# A nanobody against a mycobacterial DUF3060 protein

A leucine on a helix of the target, the DUF3060 domain-containing protein from Mycobacteriaceae, marked the spot where the starting nanobody's framework, CDR2 and CDR3 converged. Beside it lay strands and loops bearing several tyrosines. All structures and binding outcomes here were computed, and none was measured in an assay.

Target sequence: MKWSALAGVLLGLGAGSLGAAASVHAVPGDIHIYGVHETHVLDCNGGTLFINGVNLTIHAMGTCYAVTTQGSQNTVIADTILNDVTVYGYDTTVYYHNGDPLLFDRGRELGMTNRLQRVPA

Starting nanobody: EVQLVESGGGLVQPGGSLRLSCAASGVTIEFAAMGWFRQAPGKGREFVATHFNLFFDERTNYADSVKGRFTISRDNAGNSVYLQMNSLRAEDTAVYYCLFQTFTFFFFGSFRRYWGQGTQVTVSS

Folding the sequences together gives this model.
């Protein structure tokens, strides 16, 4: 399937009232940050934080179910992460003060360096 | 259907060179991580090189064992990635696999890794 057909497959994207598709921006409770060289302060409010960018700094207050990042040179400083942290890039740091999430450094599998760790408040 | 087809392997003497190619179809590689891994007989699959390109941030990484000898490059128009292997040694003997890893800027959860079928490189006198 060509990616252009996937773009035309807005089907998973247009999951309005028929139900939420995990792939659309309208999924309730989840936060999607896209950008370059930005700083964000937000409250996860129990949802999953998705980061896709370069040189983003995110201060995530409250409780995040999970944190997933793509890109490079991103920094996430979270209060609480419950389920998992997954990083698909390099030079990315995810610090969290509370929780015992599973840590998946998928960048390391490609020879990339990331830092995922619990730190004191 | 995503397919990765490696080529360019073969038999070469120590000190020689080979250029591996990986042609991708069914996907566009422009904003993706592309890489090479290898597996010697009786050993696990080992990282060799990656080329990462996202938002004007382009990075290459190499295993210590190949730095200075191997060079990864890509041709976005031809949807292909290459591994130039110079100064080959017996320890470089392995099946070499191409890796493609998507980055989706429209959706999270669509992240996928794809592997080629491999091409044999043998470095022997």
């Amino acid at each position: 399937m060509k990616w252009s057909a996937l773009a035309g497959v807005l089907l998973g994207l247009g999951a309005g009232s028929l139900g939420a598709a995990a792939s659309v921006h309208a999924v309730p409770g989840d936060i999607h940050i896209y950008g370059v060289h930005e700083t964000h302060v937000l409250d996860c409010n129990g949802g999953t934080l998705f980061i896709n960018g370069v040189n983003l700094t995110i201060h995530a207050m409250g409780t995040c179910y999970a944190v997933t990042t793509q890109g490079s040179q991103n920094t996430v400083i979270a209060d609480t992460i419950l389920n998992d942290v997954t990083v698909y890039g390099y030079d990315t740091t995810v610090y969290y003060h509370n929780g015992d999430p599973l840590l998946f450094d998928r960048g390391r599998e490609l020879g990339m360096t990331n830092r995922l760790q619990r730190v004191p408040a | 259907e995503v397919q990765l087809v490696e080529s360019g392997g073969g038999l070469v003497q120590p000190g020689g060179s080979l250029r591996l190619s990986c042609a991708a179809s069914g996907v566009t590689i422009e904003f993706a991580a592309m890489g090479w891994f290898r597996q010697a007989p009786g050993k696990g699959r080992e990282f060799v090189a990656t080329h990462f390109n996202l938002f004007f941030d382009e990075r290459t990484n190499y295993a210590d064992s190949v730095k200075g000898r191997f060079t990864i490059s890509r041709d976005n128009a031809g949807n292909s990635v290459y591994l130039q292997m110079n100064s080959l040694r017996a320890e470089d003997t392995a099946v070499y696999y191409c890796l493609f890893q998507t980055f989706t800027f429209f959706f999270f959860g669509s992240f996928r890794r794809y592997w080629g079928q491999g091409t044999q490189v043998t470095v022997s006198s």

Numbering is sequential along each chain rather than by an antibody scheme, and that leucine is target Leu110. Each mutant was made from and compared with the reference, the best design up to that point.

## CDR3 and the target helix

The first mutant changed binder Phe106 to Glu and Arg113 to Lys, and was predicted to hold the target more weakly. Arg113 had formed a salt bridge with target Glu109, packed against Glu109 and Leu110, and hydrogen-bonded to the backbone of Arg106 despite their like charges. Binder Phe106 had no steady contact. Lysine keeps the charge but lacks arginine's hydrogen-bonding geometry, a possible cause, although the mutant could not be placed reliably and neither substitution was isolated.

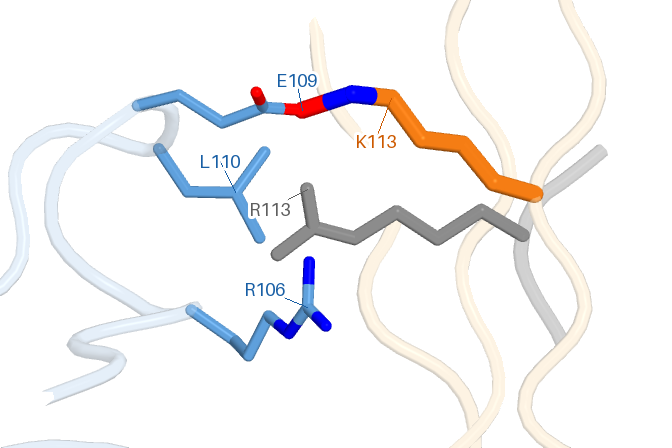
Arg113 to Lys, with the old side chain gray, the new one orange, and target Arg106, Glu109 and Leu110 blue. The close-ups each come from a single predicted structure, whose polar contacts are dashed; the text follows the consensus of the predictions, so the two can differ.

Arg113 to Ala in the binder, made alone, weakened predicted binding. No trustworthy pose emerged, but a methyl group cannot form a salt bridge or hydrogen bond, which suggested that arginine's hold on the helix mattered.

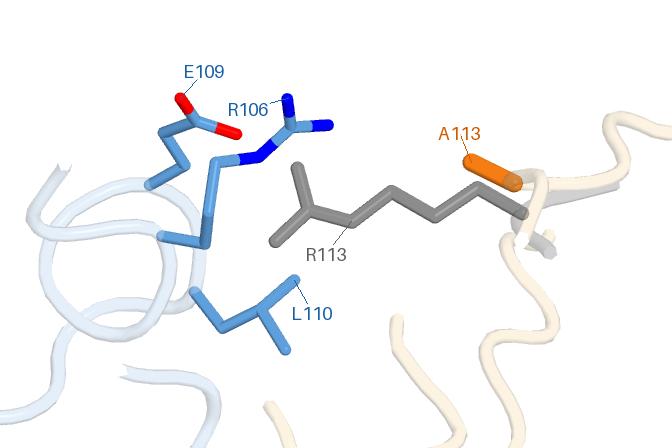
Arg113 to Ala, laid onto the reference pose, with target Arg106, Glu109 and Leu110.

## The CDRs around the target's strands and loops

What binder Phe103 to His did to predicted binding was leave it about the same. The CDR3 phenylalanine had rested on target Gln70 and Tyr88, whereas the smaller, more polar histidine only grazed Asn52 and Gln70. The pose shifted, and binder Phe55 left target Val54. Phe103's packing appeared dispensable, but the substitution was not kept.

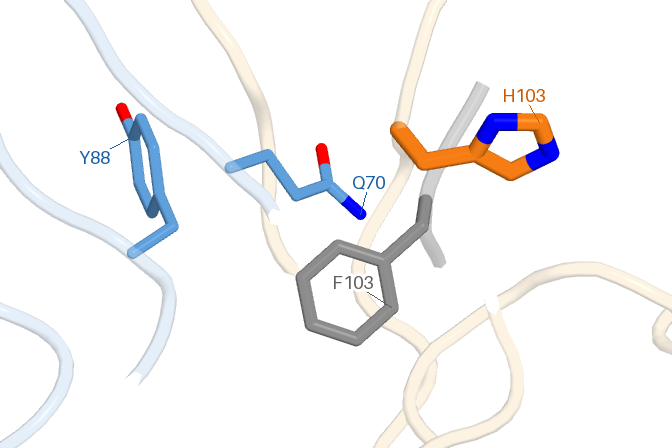
Phe103 to His, with target Gln70 and Tyr88.

On the next prediction, Gly26 to Arg in CDR1 made binding no different, and the reference stood. Neither residue touched the target steadily.

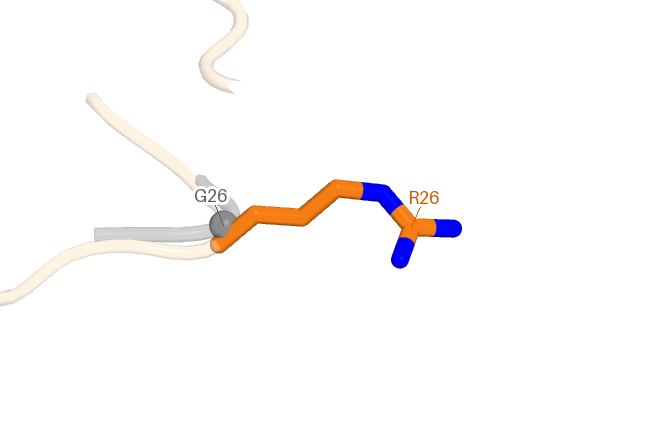
Gly26 to Arg, with the old binder laid onto the new pose and no target residue near enough to draw.

No effect on affinity was expected from Phe105 to Ile in CDR3. Phenylalanine had brushed target Tyr34 and Asn52, and isoleucine packed against Asn52. However, the pose moved and binder Asn61 lost its hydrogen bond to the backbone of target Gly111. Gain and loss may have cancelled, and the mutant was set aside.

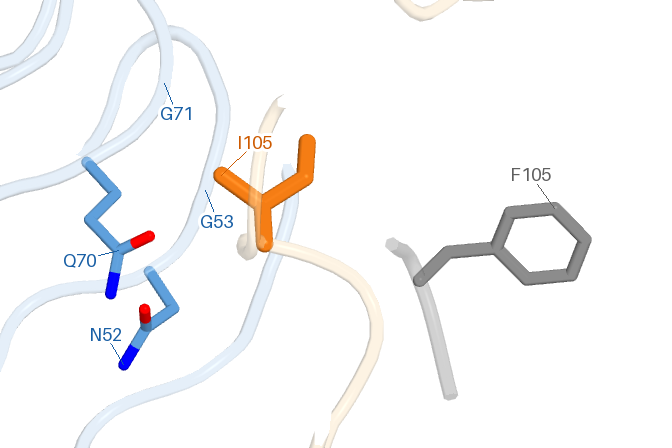
Phe105 to Ile, with the old binder laid onto the new pose, beside target Asn52, Gly53, Gln70 and Gly71.

With binder Phe52 to Glu and Phe103 to Lys, the target was predicted to be held more weakly. In CDR2, Phe52 had lain against target Gly71, Tyr90 and Met112, while Phe103 had covered Gln70 and Tyr88. The new pose was uncertain, but burying charges on these largely nonpolar surfaces was plausibly costly.

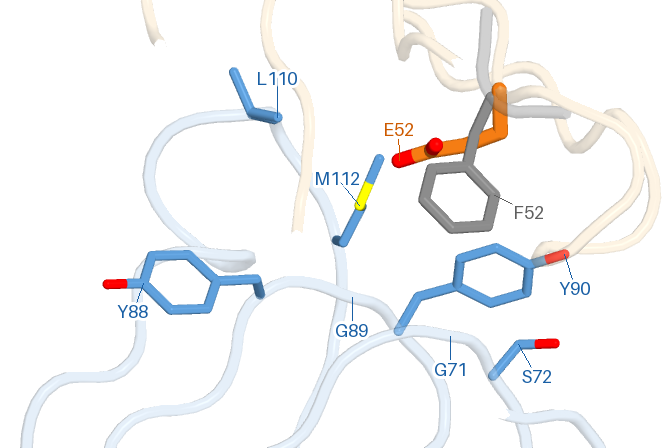
Phe52 to Glu, laid onto the reference pose, with target residues including Gly71, Tyr90 and Met112.

Phe107 to Ser in the binder left computed binding much as it was and was not kept. This CDR3 ring had no lasting contact to lose, although the mutant's own placement was doubtful.

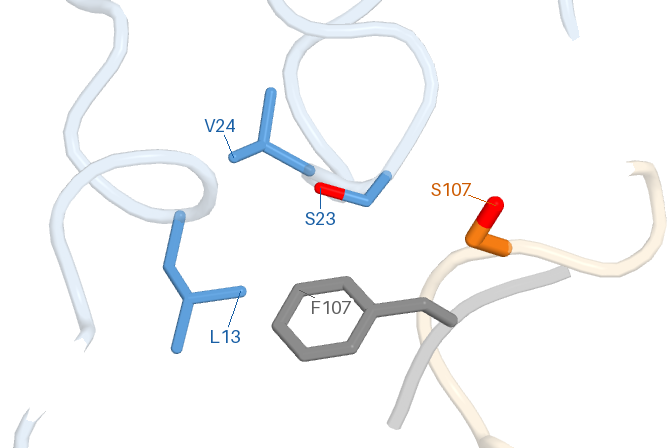
Phe107 to Ser, laid onto the reference pose, with target Leu13, Ser23 and Val24.

What binder Phe52 to Asp and Phe107 to Asp did together was weaken predicted binding. The mutant had no dependable pose. Since position 107 had tolerated serine, the likelier cause was a short acid replacing the ring against target Tyr90 and Met112, though a charge at 107 could have contributed.

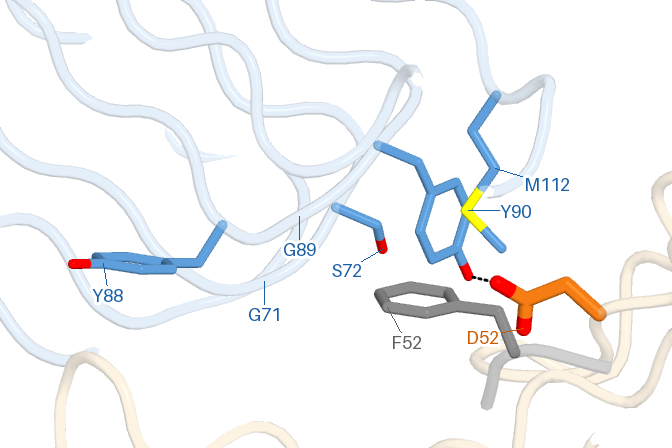
Phe52 to Asp, with target residues including Gly71, Tyr90 and Met112.

As modelled, Phe52 to Tyr with Leu54 to Asp, both in CDR2, made binding no different, so neither was carried forward. Tyrosine preserved the packing on target Tyr90 and Met112 and hydrogen-bonded to the backbone of Gly71. Position 54 traded packing on target Gly71 for a hydrogen bond to Ser72. Binder Asp57 lost its own bond to that serine, and binder Phe56 replaced Phe55 against target Val54, so contacts seemed mainly to be redistributed.

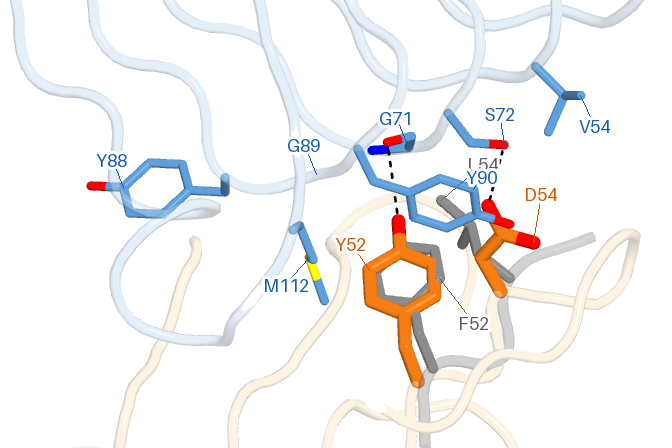
Phe52 to Tyr and Leu54 to Asp, with target residues including Gly71, Ser72, Tyr90 and Met112.

The expected effect on affinity of binder Gly26 to Leu with Leu54 to Tyr was detrimental. Gly26 had made no steady contact, and Leu54 had touched target Gly71. With the new pose unresolved, contacts did not explain the loss.

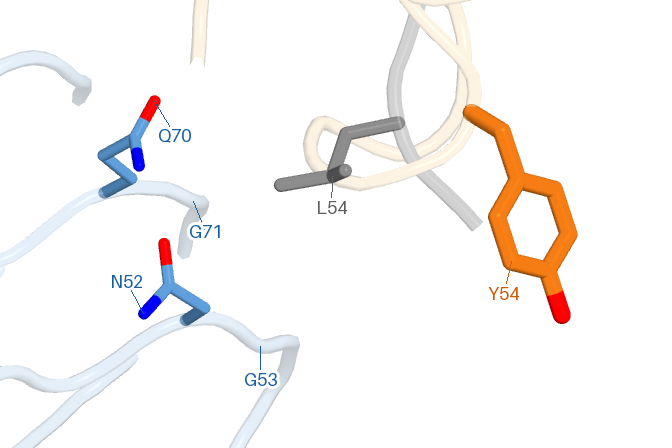
Leu54 to Tyr, with target Asn52, Gly53, Gln70 and Gly71.

With Thr104 to Ser in CDR3, the target was predicted to be held about equally tightly, and the reference remained. Thr104 had hydrogen-bonded to target Gln70 through its backbone, which serine could also do, but the pose was too uncertain to confirm it.

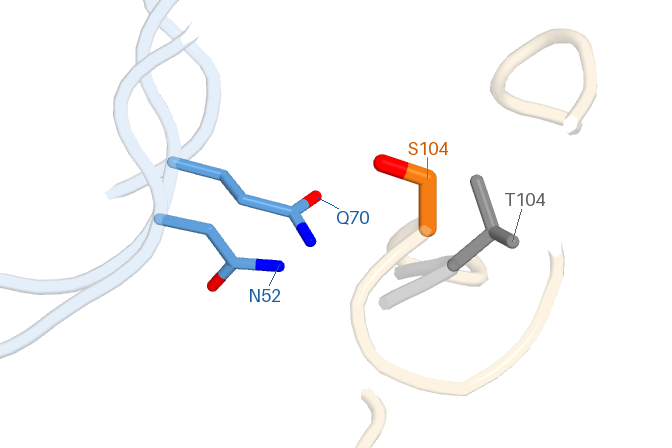
Thr104 to Ser, with target Asn52 and Gln70.

Leu54 to Phe in the binder strengthened predicted binding, and this mutant became the reference. Leucine had reached only target Gly71, whereas phenylalanine also covered Gly53 and Val54. Binder Arg59 gained a hydrogen bond to target Tyr90. Glycines leave the backbone exposed, which probably suited a flat ring. The earlier tyrosine mutant may have suffered from its hydroxyl or from the accompanying Leu26.

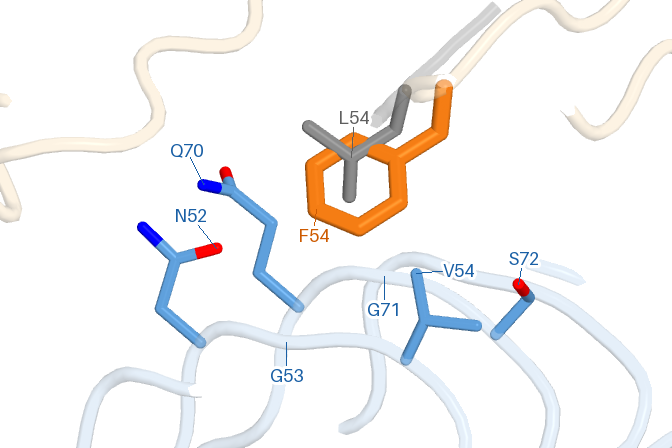
Leu54 to Phe, with target residues including Gly53, Val54 and Gly71.

What Phe55 to Leu and Arg59 to Leu in CDR2 did was weaken modelled binding. Leu55 kept the contact with target Val54 and added Gly53. Leu59 still lay against target Tyr90 but could not hydrogen-bond to it, and binder Asn61 came off target Gly111. The lost polar contact was a plausible cause, though not an isolated one.

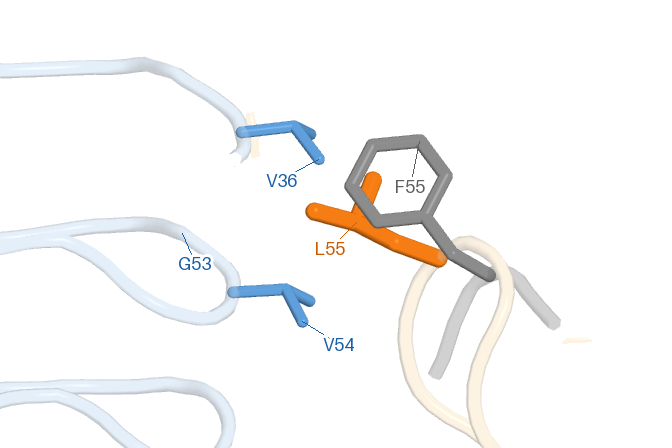
Phe55 to Leu, with target Val36, Gly53 and Val54.

## The target's polar and charged side chains

On the next prediction, Ala32 to Asn in CDR1 with Phe108 to Arg in CDR3 made binding stronger, and both entered the reference. Asn32 hydrogen-bonded to target Gln70, where alanine had made no steady contact. Phe108 had packed against target Phe50, Ile51 and Asn52; arginine stayed on Phe50 and formed a salt bridge with Asp84. The pose shifted, costing binder Asp57 and Arg59 their hydrogen bonds to target Gln73 and Tyr90, respectively. The new polar pairings apparently outweighed this, but their shares could not be separated.

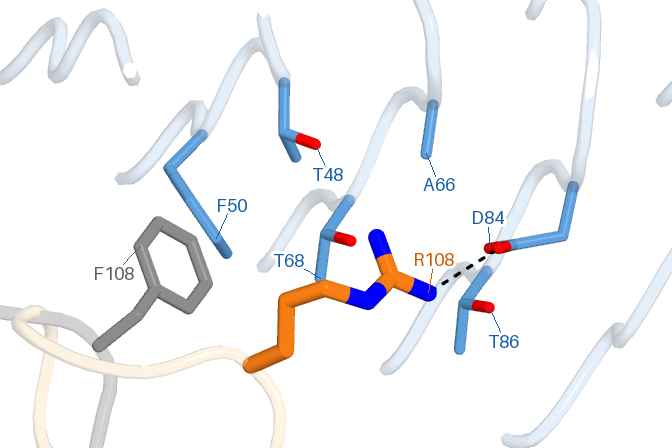
Phe108 to Arg, with the old binder laid onto the new pose, beside target residues including Thr48, Phe50 and Asp84.

The computed effect on affinity of binder Phe52 to Tyr with Phe111 to Glu was beneficial, and both were carried forward. Tyr52 again added a hydrogen bond to the backbone of target Gly71 while packing against Gly89, Tyr90 and Met112. Glu111 retained phenylalanine's contact with target Tyr88, hydrogen-bonded to it, and formed a salt bridge with Arg106. Binder Arg59 lost its salt bridge with target Asp91. Both substitutions supplied polar partners without sacrificing their packing, so either could have helped.

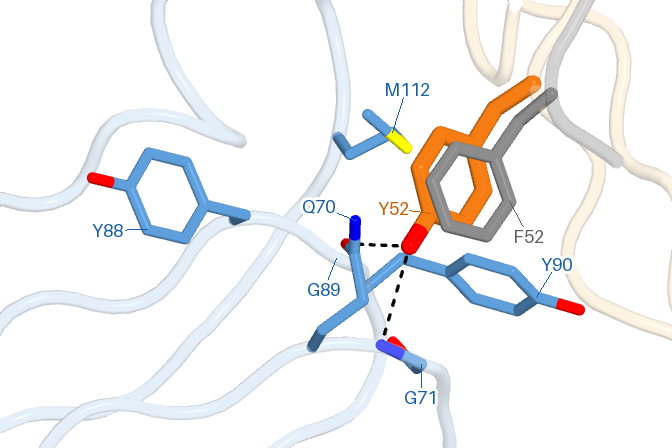
Phe52 to Tyr, with target residues including Gly71, Gly89, Tyr90 and Met112.

With binder Phe55 to Leu and Arg113 to Asp, the target was predicted to be held far more weakly. Position 55 merely went from no steady contact to grazing target Val54. Asp113 paired with target Arg106, but gave up the backbone hydrogen bond and faced Glu109 with a like charge. That reversal probably dominated, consistent with the losses in every other mutant lacking Arg113.

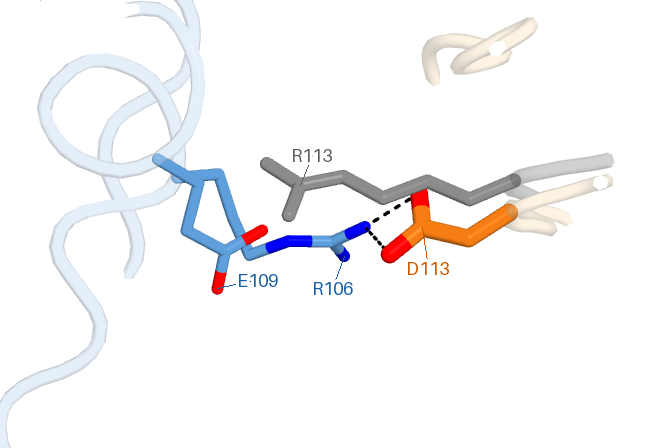
Arg113 to Asp, with the old binder laid onto the new pose, beside target Arg106 and Glu109.

## The strands bearing target Tyr34, Val36 and Val54

Phe56 to Gly with Phe105 to Ile in the binder greatly weakened predicted binding. Phe56 had covered target Val36 and Val54, and glycine made no steady contact. Position 105 moved from target Tyr34 onto Asn52, Thr68, Thr69, Gln70 and Tyr88. Because Ile105 alone had been neutral in the starting design, uncovering the valines or loosening CDR2 with glycine was the likelier cause.

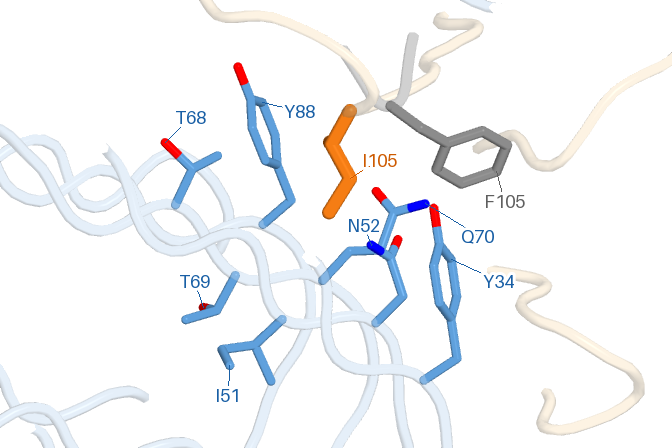
Phe105 to Ile, with target residues including Tyr34, Asn52, Gln70 and Tyr88.

## The whole interface

The best design carried Ala32 to Asn, Phe52 to Tyr, Leu54 to Phe, Phe108 to Arg and Phe111 to Glu. Its predicted binding was far better than that of the starting nanobody, with moderate confidence in the interface.

Final nanobody: EVQLVESGGGLVQPGGSLRLSCAASGVTIEFNAMGWFRQAPGKGREFVATHYNFFFDERTNYADSVKGRFTISRDNAGNSVYLQMNSLRAEDTAVYYCLFQTFTFFFRGSERRYWGQGTQVTVSS

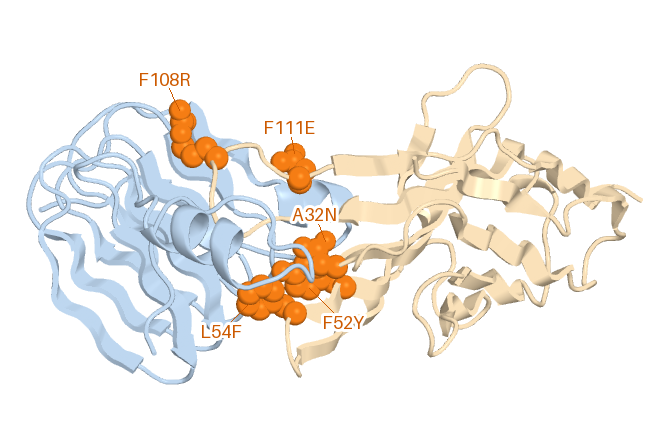
The final complex, with the target pale blue, the binder pale orange and the side chains that differ from the start as orange spheres.

The predictions favored aromatic side chains in CDR2: Tyr52 against target Tyr90 and Met112, Phe54 over target Gly53 and Gly71, and Phe56 on the valines. Binder Phe37, Phe47 and Thr50 surrounded target Leu110 but were never varied. In CDR3, the predictions favored complementary charges, with Arg108 facing target Asp84, Glu111 facing Arg106, and Arg113 facing Glu109. Only Phe54 was shown to improve the prediction alone, and the hydrogen bond from Asn32 did not persist in the final model.

Binder positions 26, 103, 104, 105 and 107 each tolerated a single substitution without predicted gain. The predictions argued against replacing Arg113 and, on evidence from paired substitutions only, against an acid at binder position 52, glycine at 56 or leucine at 59.